# A minibinder against a DUF4406 protein

The target is a DUF4406 domain-containing protein from Longicatena caecimuris. Its site spans the edge of a β-sheet, a neighboring helix and nearby loops, and a 91-residue minibinder meets it mainly with two helices.

Target sequence: MKIYIAGSVTYSCAYKIEFEDTVQRLKSLGCDVLNPVRSEVKGYKRRIDEGLKKLIQCDAIYLIRGYENSEDAKLELQYAKTVGLMIIYG

Starting binder: MPKARKLSPKKREQLEKLLDFALEDYLDYAEEVLREGDSPEARREIVKALRRAVRSYRNAGFELTEEEVEERFGGFDPEIVRMLKEVVREQ

Predicted complex (target, then binder):
């Protein structure tokens, strides 16, 4: 399965550790994992466009707990609902 | 939703394991929440999240029964397990 991970991509150590831990656990289940765009210097529209290009390649979206605090993740979730991707809440 | 995606048997097995992983991870968190402050508000938020999790199983074409809850998740806090069983029963 190809999985897009969505959540608050902050520079806080707690969120970064949780994100990487989730990535490793998904890979251990045999999943291919696509991460959101990491660069904060890119414009919002370009960051969203690049994220959606990754998301359309996936079978499911995995929402990291706290994703509600991320405008990118909320938009990606809405897109996933619209196109019928599997939605997994962390 | 699963119908529109046509998941292979192997992908369905992976999806079930992912759903179990996500639920186990949430149950660990919910135990911590109740330990730090057991309140009506905390319990309502937990029940909301459990309903959402069970809906994800149903949307993927899996059935989560009270027996499976006990079998797979019965080692968690008895109050959390009770709340999850109640949510499963609502279906």
């Amino acid at each position: 399965m190809k999985i897009y991970i969505a959540g608050s991509v902050t520079y806080s150590c707690a969120y970064k550790i949780e994100f990487e831990d989730t990535v490793q656990r998904l890979k251990s289940l045999g999943c291919d994992v696509l991460n959101p765009v990491r660069s904060e210097v890119k414009g919002y529209k370009r960051r969203i466009d690049e994220g959606l290009k990754k998301l359309i390649q996936c079978d499911a979206i995995y929402l990291i707990r706290g994703y509600e605090n991320s405008e990118d993740a909320k938009l990606e979730l809405q897109y996933a609902k619209t196109v019928g991707l599997m939605i997994i809440y962390g | 939703m699963p119908k529109a995606r046509k998941l292979s048997p192997k992908k369905r097995e992976q999806l079930e394991k992912l759903l179990d992983f996500a639920l186990e991870d949430y149950l660990d968190y919910a135990e911590e929440v109740l330990r730090e402050g057991d309140s009506p508000e905390a319990r309502r938020e937990i029940v909301k999240a459990l309903r959402r999790a069970v809906r994800s199983y149903r949307n993927a074409g899996f059935e989560l029964t009270e027996e499976e809850v006990e079998e797979r998740f019965g080692g968690f806090d008895p109050e959390i397990v009770r709340m999850l069983k109640e949510v499963v029963r609502e279906q």

All structures and binding outcomes here come from computed models of the complex, not from measurement. Each round makes one substitution in the reference, the best design up to that point.

## Contacts along the two binder helices

Round 1 changes arginine 52 to asparagine in the binder's second helix, where the arginine lies against target Tyr89. The variant ranks lower than the starting design. Asn52 still touches Tyr89, but farther away binder Leu18 loses target Ile3 and binder Phe21 loses target Tyr62. The local contacts offer no clear explanation.

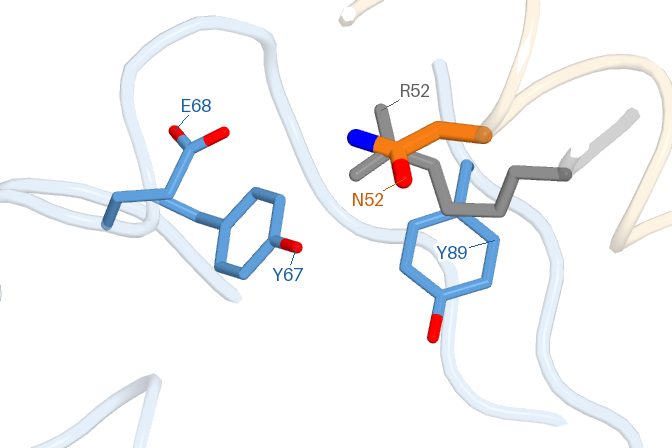
Arginine 52 to asparagine, with the old side chain gray, the new one orange, and target Tyr67, Glu68 and Tyr89 blue. Each close-up shows one of several predicted models, with close polar atoms joined by dashes; some don't hold up in repeat predictions, and the text doesn't count them.

Round 2 turns to the first helix with leucine 18 to isoleucine. The leucine sits in a hydrophobic patch formed by target Met1, Ile3, Leu26, Leu29, Cys31 and Ile88. Predicted binding is improved, and this design becomes the reference. Ile18 gives up Met1 and Leu29 but reaches Tyr62, while binder Lys17 and Phe21 pick up target Leu29 and Thr22, respectively. Branching closer to the backbone may let the helix seat better on the patch.

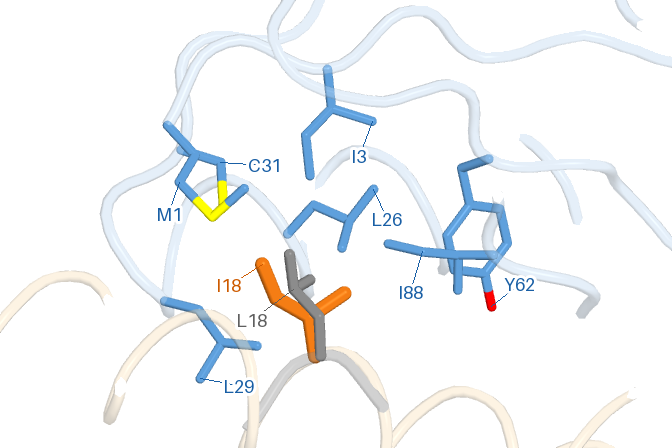
Leucine 18 to isoleucine among target Met1, Ile3, Leu26, Leu29, Cys31, Tyr62 and Ile88.

In round 3, the substitution is aspartate 25 to asparagine. The aspartate forms a salt bridge with target Arg65 and also lies near the like charge of target Glu18. The change is predicted to be helpful, so the reference now carries both Ile18 and Asn25. The asparagine donates or accepts a hydrogen bond at target Tyr62. A neutral amide of similar size probably relieves the repulsion from Glu18 while gaining a polar partner, which seems to outweigh the lost salt bridge.

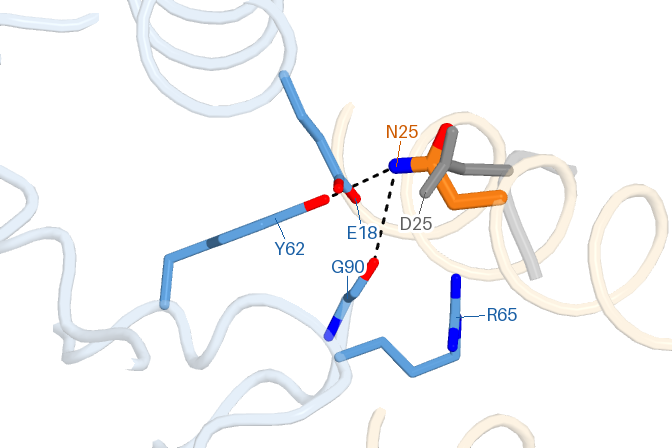
Aspartate 25 to asparagine near target Glu18, Tyr62, Arg65 and Gly90.

## The flanks of the interface

Round 4 takes leucine 15 to phenylalanine, replacing a side chain that rests on target Met1 and Met86. This design underperforms in silico. The ring keeps both methionines and adds target Ile88, while the binder's own Met1 loses its hold on the target. The extra packing evidently brings no net gain, though the cause of the decline is uncertain.

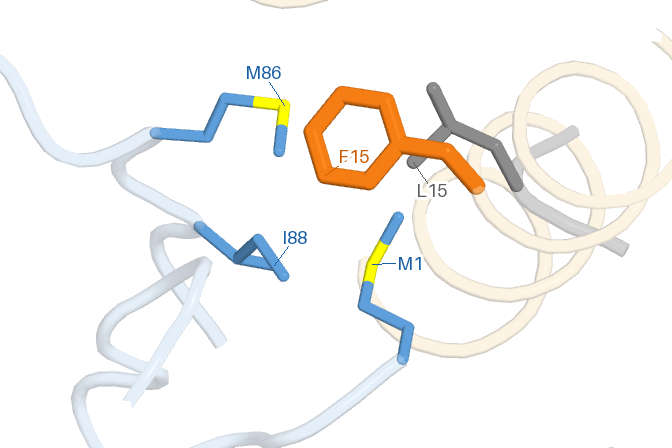
Leucine 15 to phenylalanine beside target Met1, Met86 and Ile88.

Binder Tyr26 packs against target Arg65, Tyr89 and Gly90, and round 5 changes tyrosine 26 to glutamate. Predicted binding is reduced. Glu26 forms a salt bridge with Arg65 and still touches Gly90, but no longer meets Tyr89. An exposed ion pair, which competes with water, is probably a poor exchange for the ring's broad packing surface.

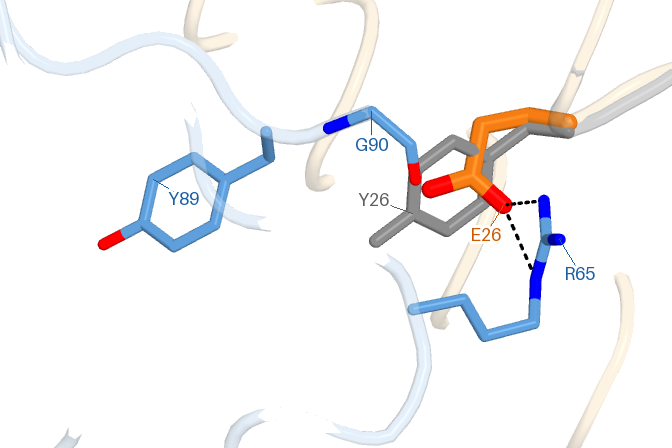
Tyrosine 26 to glutamate with target Arg65, Tyr89 and Gly90.

Round 6 makes the substitution arginine 52 to leucine. In the current reference, the arginine packs on target Tyr67 and Tyr89, hydrogen-bonds to Tyr67 and forms a salt bridge with Glu68. The substitution is predicted to be harmless, and the reference stays as it is. Leu52 retains only the Tyr89 contact. Since asparagine fared worse, albeit in the starting design, a nonpolar stretch of side chain against Tyr89 may matter more than the charge.

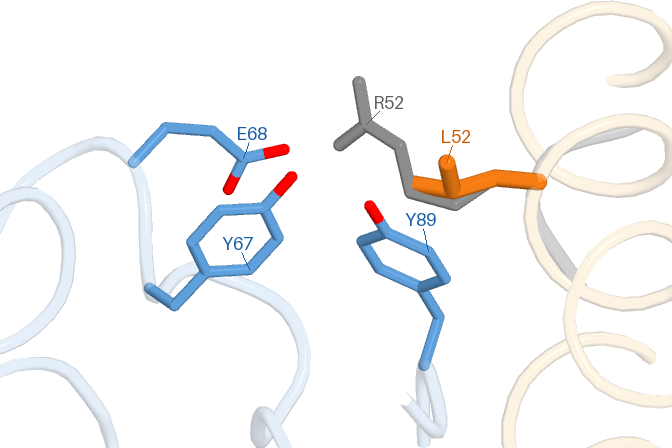
Arginine 52 to leucine facing target Tyr67, Glu68 and Tyr89.

Round 7 changes lysine 17 to arginine, where the lysine leans on target Leu29. Predicted binding is unchanged, and Lys17 is kept. Arginine makes the same contact, presumably because both residues offer a hydrocarbon stem to the leucine.

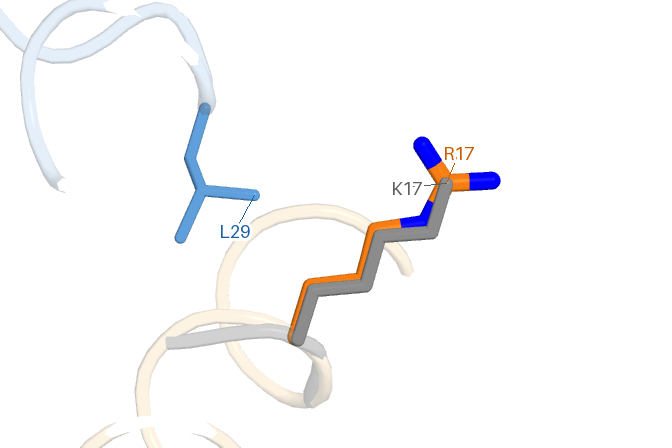
Lysine 17 to arginine next to target Leu29.

## The first helix and its partners

Round 8 changes isoleucine 18 to leucine, restoring the original residue with Asn25 now present. The isoleucine contacts target Met1, Ile3, Leu26, Leu29 and Cys31. The result ranks lower. Leu18 keeps only Leu26 from that group and turns toward Tyr62 and Ile88. Isoleucine is thus preferred in both backgrounds, which suggests that the patch distinguishes shape even between isomers.

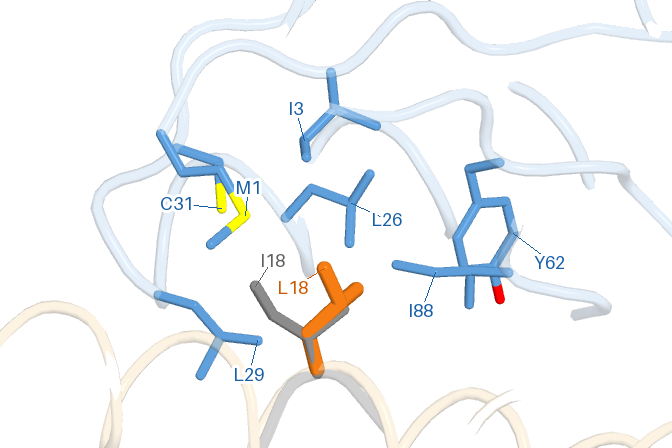
Isoleucine 18 to leucine among target Met1, Ile3, Leu26, Leu29, Cys31, Tyr62 and Ile88.

Binder Gln14 hydrogen-bonds to the backbone of target Leu29 and Gly30, where a target helix ends. Round 9 changes glutamine 14 to isoleucine. Predicted binding is greatly reduced. Ile14 packs on target Met1 but makes neither hydrogen bond, and a new salt bridge between binder Lys11 and target Asp59 does not make up the difference. The exposed backbone probably needs a polar partner.

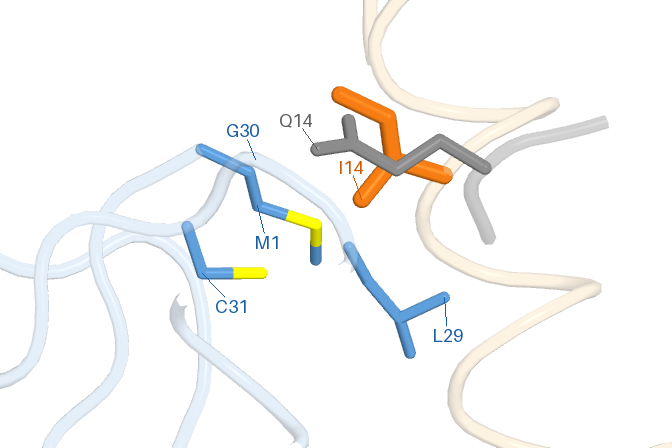
Glutamine 14 to isoleucine near target Met1, Leu29, Gly30 and Cys31.

Round 10 replaces the same backbone-bonding residue, changing glutamine 14 to tryptophan. The substitution is predicted to be very harmful. Trp14 only grazes target Leu29, and both hydrogen bonds disappear. Although the indole has a hydrogen-bond donor, the rigid ring seems unable to bring it to the backbone.

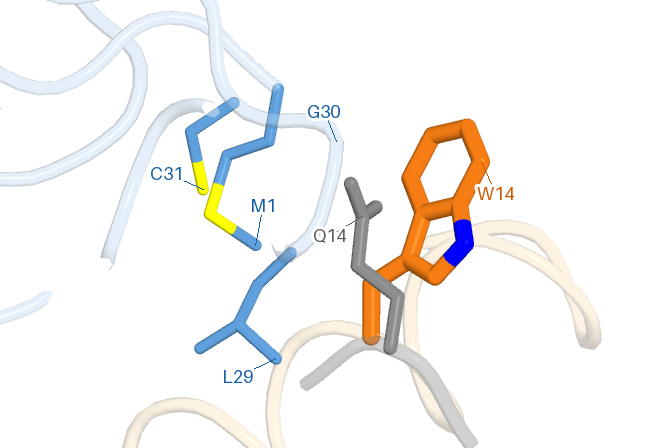
Glutamine 14 to tryptophan near target Met1, Leu29, Gly30 and Cys31.

In round 11, leucine 15 to asparagine alters the contact with target Met1 and Met86. The design ranks far lower. Asn15 makes only a glancing contact with target Met1, and the binder shifts on the target. A short polar side chain likely cannot cover the two methionines and hold this end of the helix in place.

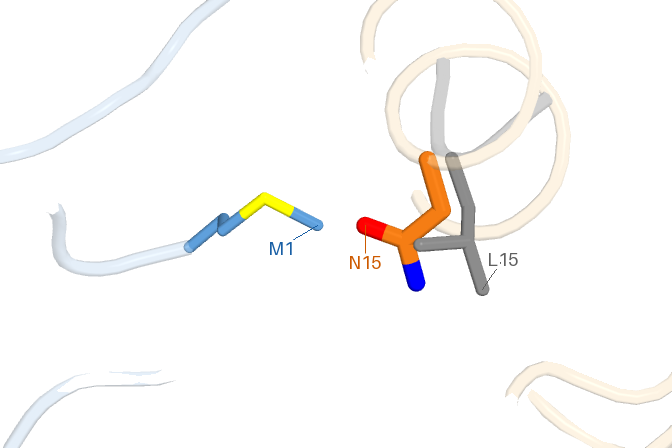
Leucine 15 to asparagine beside target Met1, with the old binder laid onto the new pose.

Round 12 changes glutamine 14 to arginine, again at the residue bonded to the backbone of target Leu29 and Gly30. The variant performs about as well in silico, and Gln14 remains in the reference. Arg14 packs on both residues and hydrogen-bonds to the Gly30 backbone. Taken together, the variants here suggest a need for a long, flexible hydrogen-bond donor, charged or not.

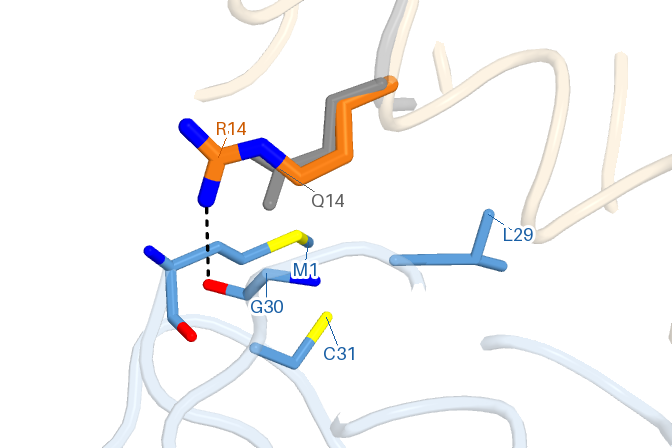
Glutamine 14 to arginine near target Met1, Leu29, Gly30 and Cys31.

Round 13 takes asparagine 25 to histidine, at the residue hydrogen-bonded to target Tyr62. Predicted binding falls sharply. His25 loses that bond and merely brushes target Glu18 and Arg65, while binder Phe21 loses target Leu26. Avoiding a negative charge is apparently not enough, and the size and geometry of the amide seem to matter too.

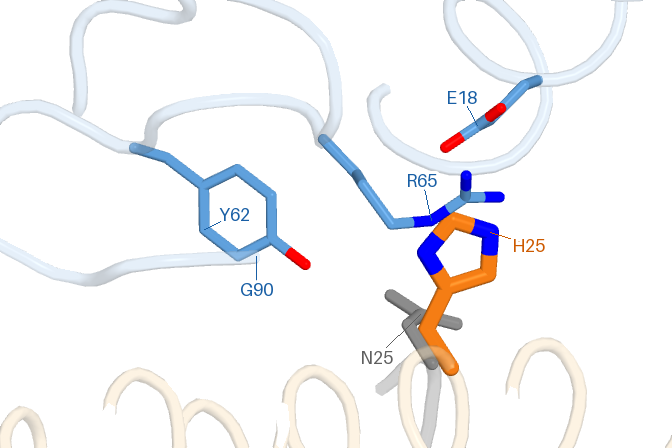
Asparagine 25 to histidine near target Glu18, Tyr62, Arg65 and Gly90.

In round 14, the residue resting on target Met1 and Met86 changes from leucine 15 to tyrosine. This is predicted to be harmless, and the reference keeps Leu15. Like phenylalanine, Tyr15 touches both methionines and Ile88 while the binder's Met1 loses its contacts. Ring size alone therefore cannot account for the phenylalanine result, and the contacts leave the difference between the two aromatics unexplained.

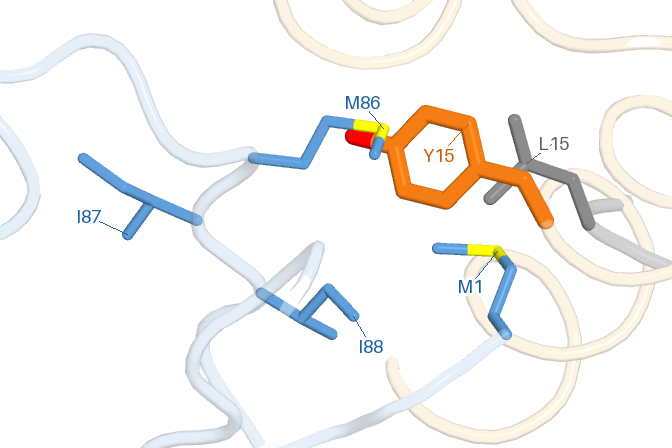
Leucine 15 to tyrosine with target Met1, Met86, Ile87 and Ile88.

## The edge strand and the Arg65 loop

Round 15 changes serine 56 to valine in the second helix. The serine packs on target Ile88 and hydrogen-bonds to the backbone of Tyr89. The variant underperforms by a wide margin in silico. The binder moves, Val56 lands on target Met86, and binder Tyr26 loses target Arg65 and Gly90. Valine is bulkier and has no hydroxyl, so it probably cannot pair with the strand's backbone or sit as close to it.

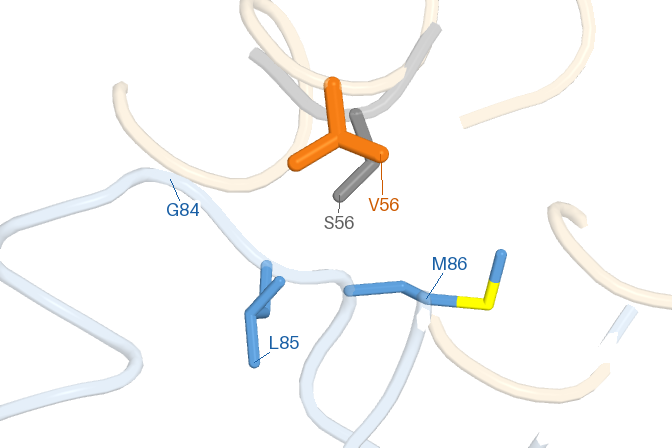
Serine 56 to valine near target Gly84, Leu85 and Met86, with the old binder laid onto the new pose.

Round 16 changes tyrosine 29 to leucine, where the binder's ring lies against target Arg65. The design ranks far lower. Leucine still touches Arg65, so the contacts alone say little about why. An aromatic face can form a cation–π interaction with arginine, which leucine cannot, and that may be what is lost.

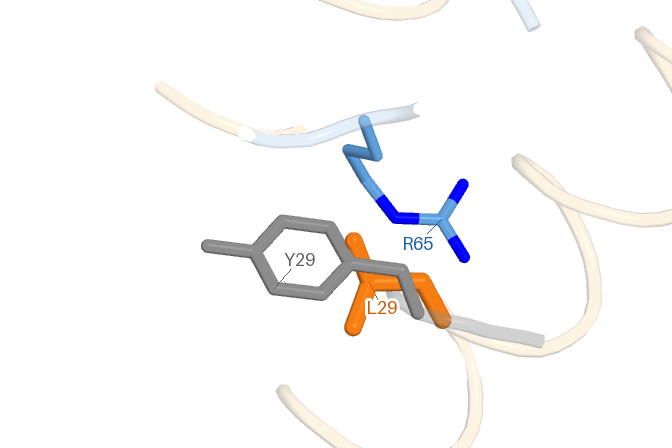
Tyrosine 29 to leucine against target Arg65.

## What the target wants

The best design is the reference established in round 3, carrying leucine 18 to isoleucine and aspartate 25 to asparagine. It ranks far higher than the start, and its interface is modelled with confidence.

Final binder: MPKARKLSPKKREQLEKILDFALENYLDYAEEVLREGDSPEARREIVKALRRAVRSYRNAGFELTEEEVEERFGGFDPEIVRMLKEVVREQ

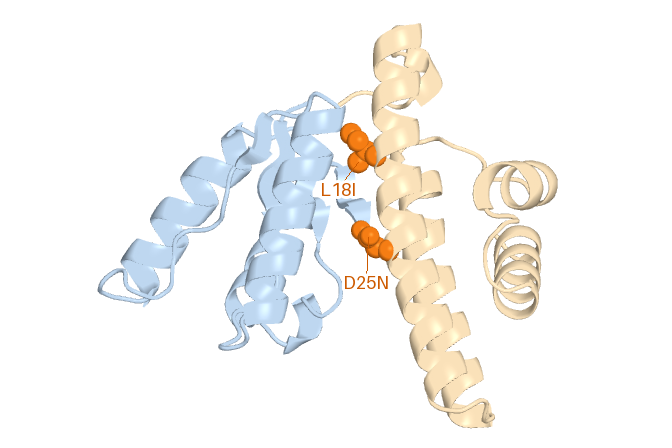
The final complex, with the target pale blue, the binder pale orange and the substituted side chains Ile18 and Asn25 as orange spheres.

The predictions favor a hydrophobic center, with binder Ile18 in the patch around target Ile3, Leu26 and Cys31, and leucine or tyrosine at binder position 15 over target Met1 and Met86. Around it they favor well-fitted hydrogen bonds: glutamine or arginine at 14 for the backbone at target Gly30, asparagine at 25 for target Tyr62, and serine at 56 for the edge strand. Tyrosines at binder positions 26 and 29 are preferred against target Arg65. Binder position 17 accepts lysine or arginine, and 52 accepts arginine or leucine.

The models disfavor hydrophobic replacements at 14 and 56, asparagine at 15 or 52, phenylalanine at 15, leucine at 18 and histidine at 25. They also argue against giving up either tyrosine, and against acids at 25 or 26, even when these pair with target Arg65.